# Mutating an antibody against a Streptomyces DUF7683 protein

Let's begin with a phenylalanine. It sits in a loop of our target, a DUF7683 domain-containing protein from Streptomyces, and hydrophobic side chains from both halves of an antibody Fv gather around it. Every structure and binding effect you will meet here is computed, and none is measured.

Here is the target: MSCLITSYRIDSDFPDGETDVSDLDVRVLADLIGVPTDRLVDVYRLEERHTAVLGPLTGIEFDLGTREYFLEAVAD

And here is the starting antibody: VH: EVKLVESGGGLVKPGGSLKLSCAASGFSIRYLLMSWVRQTADKRLEWVASINRGNKLRYSGSVKGRFTISRDIARNILYLQMSSLRSEDTAMYYCARMGKGERLREYWGQGTLVTVSA VL: DVVVTQTPLSLPVSLGDQASISCRSSQSLVDSDGDIMLEWYLQKPGQSPKLLIYKASNRASGVPDRFSGSGSGTDFTLKISRVEAEDLGVYYCFQIVQYPFTFGGGTKLEIK

The predicted pose of the binder on its target:
Amino acid sequence: MSCLITSYRIDSDFPDGETDVSDLDVRVLADLIGVPTDRLVDVYRLEERHTAVLGPLTGIEFDLGTREYFLEAVAD
Amino acid sequence: EVKLVESGGGLVKPGGSLKLSCAASGFSIRYLLMSWVRQTADKRLEWVASINRGNKLRYSGSVKGRFTISRDIARNILYLQMSSLRSEDTAMYYCARMGKGERLREYWGQGTLVTVSA
Amino acid sequence: DVVVTQTPLSLPVSLGDQASISCRSSQSLVDSDGDIMLEWYLQKPGQSPKLLIYKASNRASGVPDRFSGSGSGTDFTLKISRVEAEDLGVYYCFQIVQYPFTFGGGTKLEIK
């Protein structure tokens, strides 16, 4: 499983950053998103409830006022 | 597997209409920039249209007012409605997922041929 | 509109030669994040175009290390250190810094 957190400035069509989070436990990610682990195969928009947990776990400084963030999970 | 499959091409008379479809699998089109790109017989490539994650539509000047890009997120399908077709619209039409980096890499389908001929 | 100009239009080579293709833009391709929004594509005969290089210098997955991209601002180069038969086809540069997105006219790499 490859997992990536991507960020977009609100007015941009392309990401301005990405962080590889594949080392995180997939069960933690799936529980946070609210899907079973075998359904964690999509792109999910991150809300404040997600970033509050992910910030400490990843070291990412989330700024939802200026950026949108997405968790991308690719199941193999 | 990431896959884009275009369909709906064919032979059409000038002034006619045609609707292209692009079925996406292995990823959701919901939050990505999706585009149509075409290649004419002389091998020139031209960006045609894009739709972004916020449903903002963009068109090349050569098709603006005649073509409409749209998507059905629930079915994961991208569309191109073509109207007032001209001979210069004859091309192979590719559906493309647009990206900026390796993990969001750009991916193109195999194309669908549109021929506009009297 | 951003104009992207490729040279040469045709590049005949012998296998094992180094090849160099130039792409020049009418304005800077650096975006607000400092990324160079230039890509290189290869279209082999009978196939759709495939991404080789993104952000001017980064190889896409599966692309051999004999391909390298370089440049900054407005002048860009794709180099192939030792041309192989599988490298033949038409190369395109492509800017995605601003709409309308635009392609170069193509460079046909062919055996002399």
């Amino acid at each position: 499983m490859s997992c990536l957190i991507t960020s977009y400035r609100i007015d941009s069509d392309f990401p301005d950053g990405e962080t590889d989070v594949s080392d995180l436990d997939v069960r933690v990610l799936a529980d946070l998103i609210g899907v079973p682990t075998d359904r964690l195969v999509d792109v999910y928009r991150l809300e404040e409830r997600h970033t509050a947990v992910l910030g400490p776990l990843t070291g990412i400084e989330f700024d939802l006022g200026t950026r949108e963030y997405f968790l991308e999970a690719v199941a193999d | 597997e990431v896959k884009l499959v275009e369909s709906g091409g064919g032979l059409v008379k000038p002034g006619g209409s045609l609707k292209l479809s692009c079925a996406a699998s292995g990823f959701s089109i919901r939050y990505l920039l999706m585009s149509w790109v075409r290649q004419t017989a002389d091998k020139r490539l031209e960006w045609v249209a894009s739709i972004n994650r916020g449903n903002k539509l963009r068109y090349s000047g050569s098709v603006k007012g005649r073509f409409t890009i749209s998507r059905d997120i629930a079915r994961n399908i991208l569309y191109l409605q073509m109207s007032s077709l001209r001979s210069e619209d004859t091309a192979m039409y590719y559906c493309a997922r647009m990206g900026k980096g390796e993990r969001l890499r750009e991916y193109w389908g195999q194309g669908t041929l549109v021929t506009v001929s009297a | 509109d951003v104009v992207v100009t490729q040279t040469p239009l045709s590049l005949p080579v012998s296998l094992g030669d180094q090849a160099s293709i130039s792409c020049r833009s009418s304005q800077s391709l650096v975006d607000s994040d400092g990324d160079i929004m230039l890509e290189w594509y290869l279209q082999k005969p009978g196939q759709s175009p495939k991404l080789l290089i993104y952000k001017a210098s980064n190889r896409a997955s599966g692309v051999p290390d004999r391909f390298s991209g370089s440049g900054s601002g407005t002048d860009f180069t794709l180099k192939i250190s030792r041309v192989e038969a599988e490298d033949l086809g038409v190369y395109y540069c492509f800017q995605i810094v601003q709409y309308p997105f635009t392609f170069g006219g193509g460079t046909k790499l062919e055996i002399k």

Numbering runs sequentially along each chain. Antibody residues are marked heavy or light, and the rest belong to the target. Our phenylalanine is F14, held by heavy L33 and light M37, I96 and F101. The wider site is rich in acids, including D13, D16, D20, D42 and E68. We compare each mutant with the parent, meaning the best design so far.

## Heavy L33Y/R53T

The modelled interface after heavy L33Y/R53T is plausibly far less stable. In the parent, heavy L33 in CDR-H1 rests against D13 and F14. Heavy R53 in CDR-H2 lies against Y8 and F70, hydrogen-bonds to the backbone of R9, I10 and S12, and forms a salt bridge with E68. The mutant cannot be placed reliably, and we cannot divide the blame between its mutations.

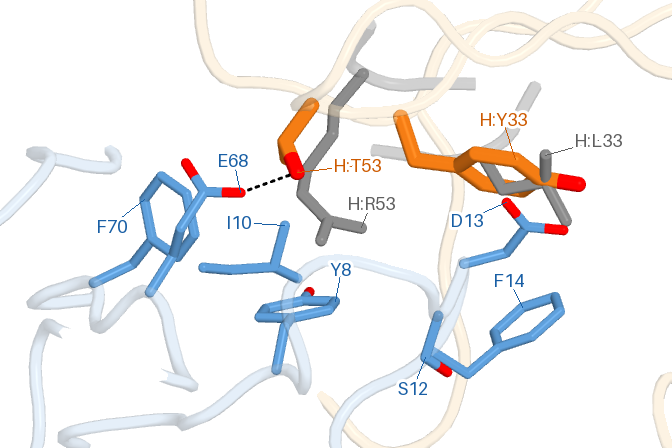
Heavy L33Y/R53T near Y8, D13, F14, E68 and F70, with old side chains gray, new ones orange and target residues blue. In every panel, a dashed line is a polar contact in that particular model; some don't hold up in repeat predictions, and the text doesn't count them.

## Heavy Y31F/R53S

Per the model, binding after heavy Y31F/R53S moves downward from the parent. Heavy Y31, which meets V43, R45 and F70 from CDR-H1, loses only its hydroxyl, while heavy position 53 loses both reach and charge. The second change looks costlier, but with paired mutations and no trustworthy structure, that is a guess.

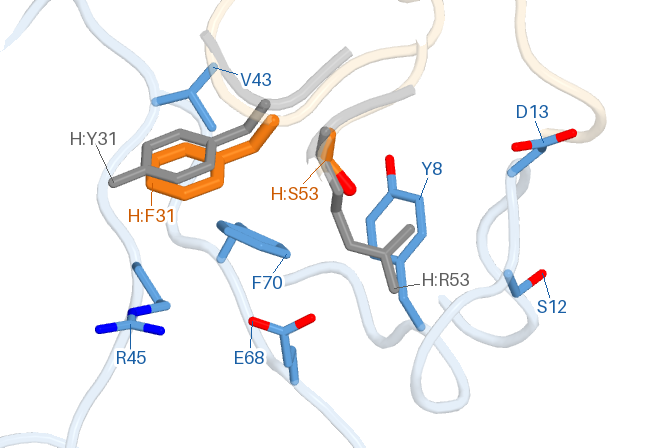
Heavy Y31F/R53S with target Y8, V43, R45, E68 and F70.

## Heavy N52M/light D33W

We try heavy N52M/light D33W, and predicted binding drops. Heavy N52 in CDR-H2 hydrogen-bonds to D13, which a methionine side chain cannot do. Light D33 in CDR-L1 sits against the like-charged D16, and tryptophan exchanges that charge for bulk. The mutant's position is uncertain, and either change could be responsible.

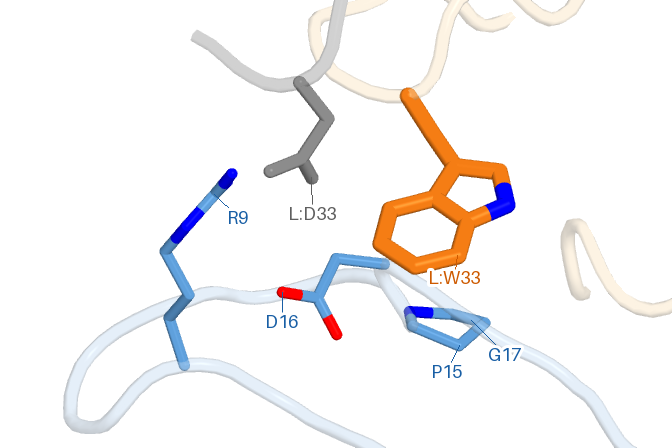
Light D33W beside target R9, P15, D16 and G17.

## Heavy R53D

Heavy R53D greatly weakens predicted binding. Now we have the arginine tested alone. No dependable structure emerges, but the chemistry suggests a reason: aspartate is short, cannot donate the arginine's hydrogen bonds, and brings a negative charge toward E68.

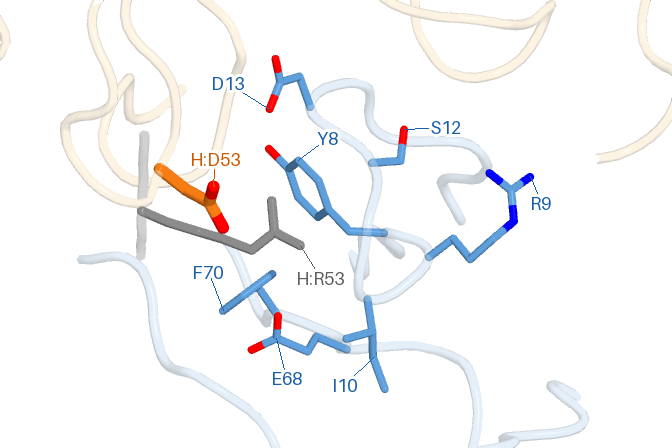
Heavy R53D among target Y8, R9, I10, S12, E68 and F70.

## Heavy Y31M

After heavy Y31M, the computed interface is plausibly as stable as before. Methionine keeps V43 and F70, leaves R45, and reaches Y8 and E72, with a backbone hydrogen bond to Y8. Elsewhere, heavy K100 lets go of P15. The exchanges seem to cancel, and the parent keeps its tyrosine.

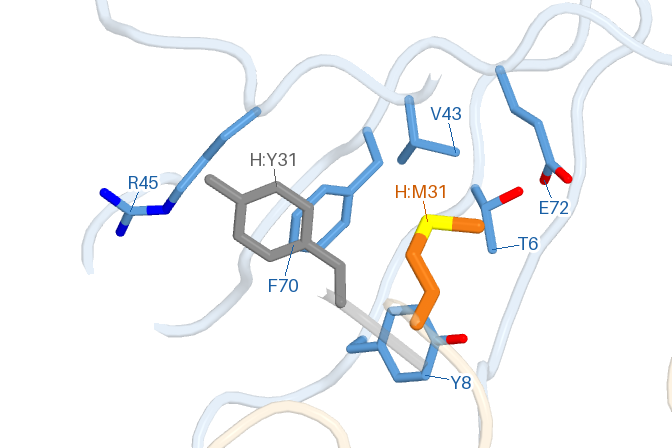
Heavy Y31M with target Y8, V43, R45, F70 and E72.

## Heavy G54K

Relative to the parent, modelled binding after heavy G54K moves sharply upward. This CDR-H2 glycine has no lasting contact with the target. Lysine hydrogen-bonds to the backbone of I10 and joins heavy R53 in pairing with E68, so this acidic spot appears to welcome more positive charge.

CDR-H1 engages too: heavy S28 and R30 settle against D42, and heavy G26 bonds with A75, backbone to backbone. Heavy L33 gives up D13, and heavy R103 gives up L4. This mutant becomes the parent.

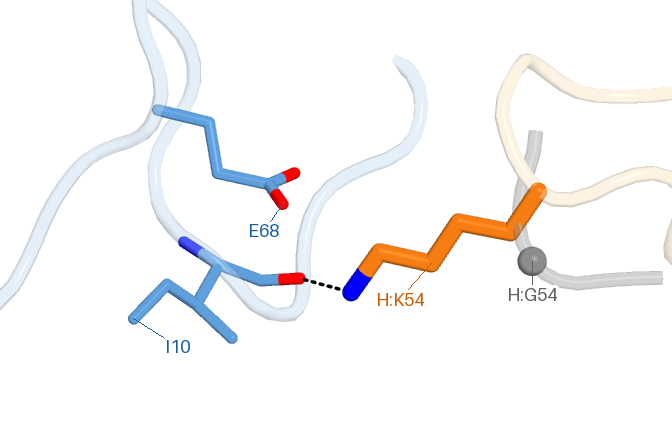
Heavy G54K with target I10 and E68.

## Heavy S28D

Next comes heavy S28D, and binding falls steeply, per the model. Serine hydrogen-bonds to D42, whereas aspartate confronts it with a like charge. Heavy R30 also loses its salt bridge to D42, and heavy G26 its bond to A75. Repulsion probably loosens this stretch of CDR-H1, outweighing some new packing elsewhere.

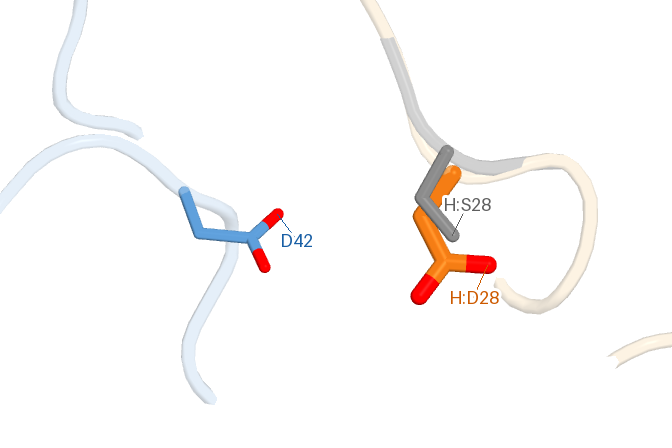
Heavy S28D beside target D42, with the parent laid onto the new pose.

## Heavy L33K/R53Y

Heavy L33K/R53Y weakens computed binding by a wide margin. The new contacts sound attractive: lysine pairs with D13, and tyrosine hydrogen-bonds to E68 while leaning on F70. But count the cost. The leucine's contact with F14 goes, as do the arginine's salt bridge and its bonds to the target backbone, and the antibody shifts. The replacements apparently cannot repay those losses.

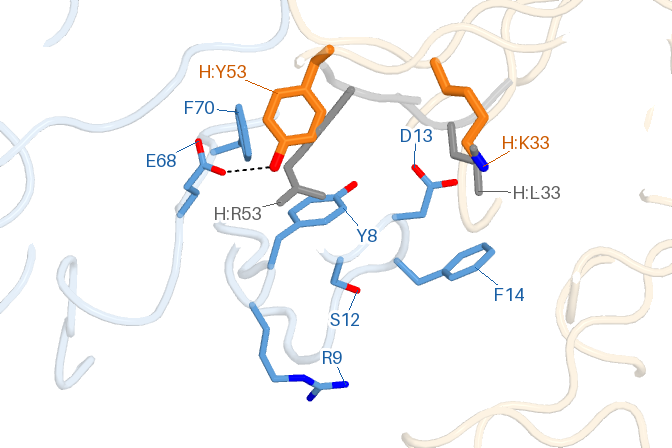
Heavy L33K/R53Y with target Y8, D13, F14, E68 and F70.

## Light D33E

With light D33E, the predicted interface is plausibly about as stable as the parent's. In this parent, light D33 forms a salt bridge with R9 while lying near D16. Glutamate adds some packing against R9 but preserves both the attraction and the repulsion, which may explain the tie. We keep the aspartate.

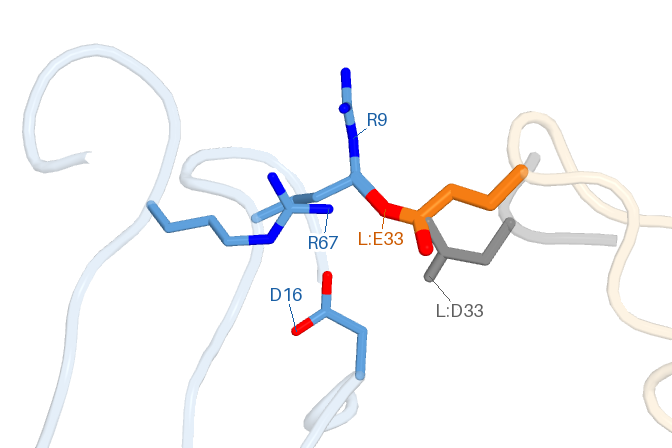
Light D33E near target R9, D16 and R67.

## Heavy L33K/light D33N

Per the model, heavy L33K/light D33N sends binding far below the parent's. Lysine only grazes D13 and F14, where leucine sat against the ring, and asparagine forfeits the salt bridge to R9. The antibody shifts, losing the bonds from heavy G26 to A75 and heavy S28 to D42. Charge may be unwelcome beside F14, although this pair does not isolate that effect.

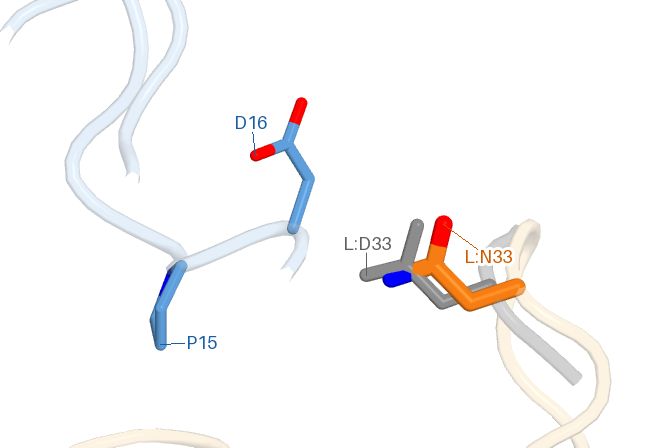
Light D33N near target P15 and D16, with the parent laid onto the new pose.

## Heavy E102H

We try heavy E102H, and predicted binding drops sharply. Both glutamate and histidine merely brush E18 from CDR-H3, so the local contacts don't explain it. Over in CDR-H1, contacts with D42 and A75 disappear, for no clear reason.

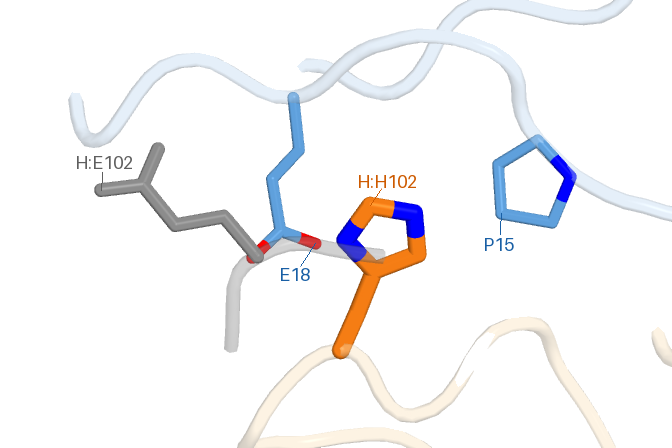
Heavy E102H near target P15 and E18, with the parent laid onto the new pose.

## Heavy R103K/light D33G

Heavy R103K/light D33G strengthens predicted binding. In CDR-H3, lysine gives up the arginine's salt bridge with D20, yet lies along L4, E18 and D20 and makes a backbone hydrogen bond to E18. In CDR-L1, glycine removes the acid near D16. It hardly reaches R9, but light D31 takes over that salt bridge.

The light chain may thus shed a repulsion while keeping an attraction, though neither mutation can claim the credit alone. Both join heavy G54K in the new parent.

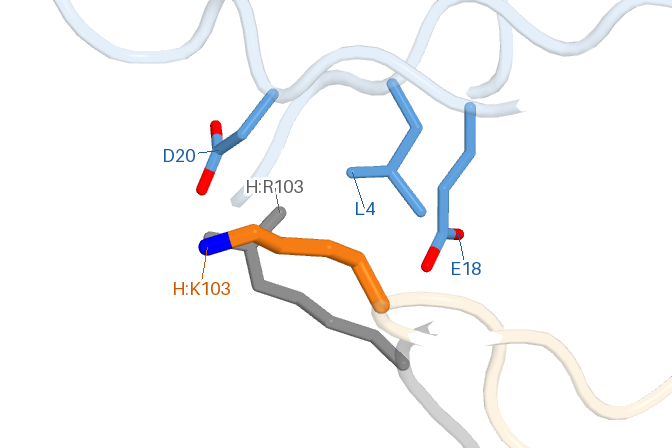
Heavy R103K with target L4, E18 and D20.

## Heavy L32K

The modelled interface after heavy L32K is plausibly less stable. This CDR-H1 leucine only skims V43 and E72, and lysine makes a salt bridge with E72. Notice, though, that heavy R97 loses its own bridge to that glutamate. We seem merely to have changed partners, while heavy S28 loses packing against D42 and heavy Y31 against R45.

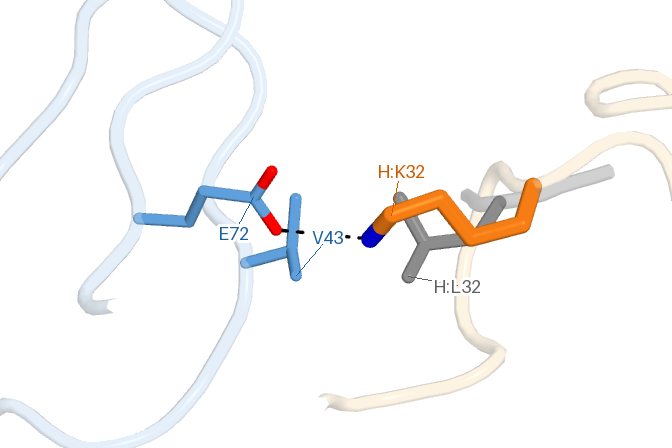
Heavy L32K near target V43 and E72.

## Heavy R30E

Computed binding after heavy R30E moves steeply downward. Arginine lies against D42 and pairs with its charge, while glutamate finds no steady partner. The antibody shifts, and heavy G26 parts from A75. As with heavy S28D, an acid seems a poor neighbour for D42.

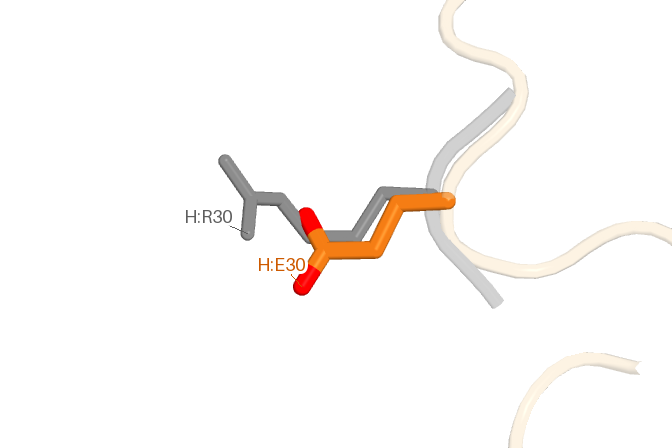
Heavy R30E, with the parent laid onto the new pose and no target residue close enough to draw.

## Heavy K103L

We turn to heavy K103L, and binding drops, per the model. Leucine lies along D16, G17 and E18, without the lysine's contacts with L4 and D20 or the backbone bond to E18. Arginine and lysine both reach D20, so a long, positive side chain probably suits this acidic strand better.

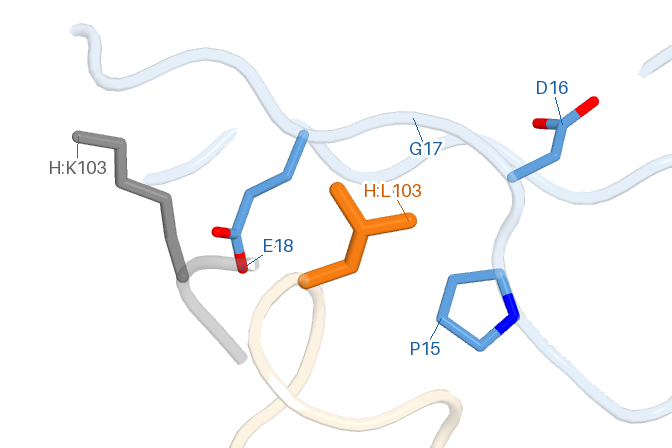
Heavy K103L beside target P15, D16, G17 and E18, with the parent laid onto the new pose.

## Heavy R53D/light Y99W

Heavy R53D/light Y99W greatly weakens expected binding. The arginine's network gives way to an aspartate near the like charges of D13 and E68. In CDR-L3, tryptophan loses the tyrosine's hydrogen bond to D13, and the antibody shifts. Heavy R53D is already very costly alone in the starting design, so we learn little about the tryptophan.

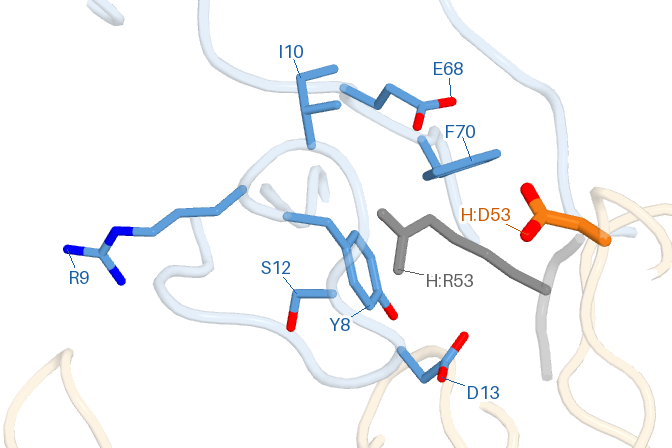
Heavy R53D with target Y8, D13, E68 and F70.

## What this target asks of a binder

The best design overall carries heavy G54K/R103K and light D33G, and is predicted to bind far better than the start.

Here is its sequence: VH: EVKLVESGGGLVKPGGSLKLSCAASGFSIRYLLMSWVRQTADKRLEWVASINRKNKLRYSGSVKGRFTISRDIARNILYLQMSSLRSEDTAMYYCARMGKGEKLREYWGQGTLVTVSA VL: DVVVTQTPLSLPVSLGDQASISCRSSQSLVDSGGDIMLEWYLQKPGQSPKLLIYKASNRASGVPDRFSGSGSGTDFTLKISRVEAEDLGVYYCFQIVQYPFTFGGGTKLEIK

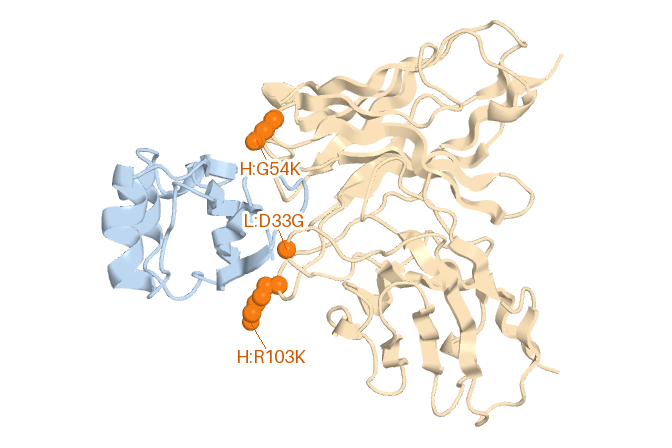
The final complex, with the target pale blue, the antibody pale orange and side chains that differ from the start as orange spheres.

So what do the predictions favor? Above all, they favor long, positive side chains at heavy 53 and 54, pairing with E68 and bonding to the target backbone around I10. At D42, they prefer heavy S28's hydroxyl and heavy R30's positive charge. Along E18 and D20, they favor lysine at heavy 103, which arrives together with glycine at light 33 while light D31 pairs with R9.

Our phenylalanine, F14, keeps its hydrophobic cradle of heavy L33 and light M37, I96 and F101, and D13 keeps its hydrogen bonds from heavy N52 and light Y99. Heavy 31 accepts tyrosine or methionine against V43 and F70.

The predictions disfavor acids at heavy 28, 30 and 53, histidine at heavy 102 and leucine at heavy 103. They also caution against lysine at heavy 32 and, less certainly, at heavy 33. Even on this acidic surface, a new positive charge seems to pay when it adds to the existing pairings without displacing them.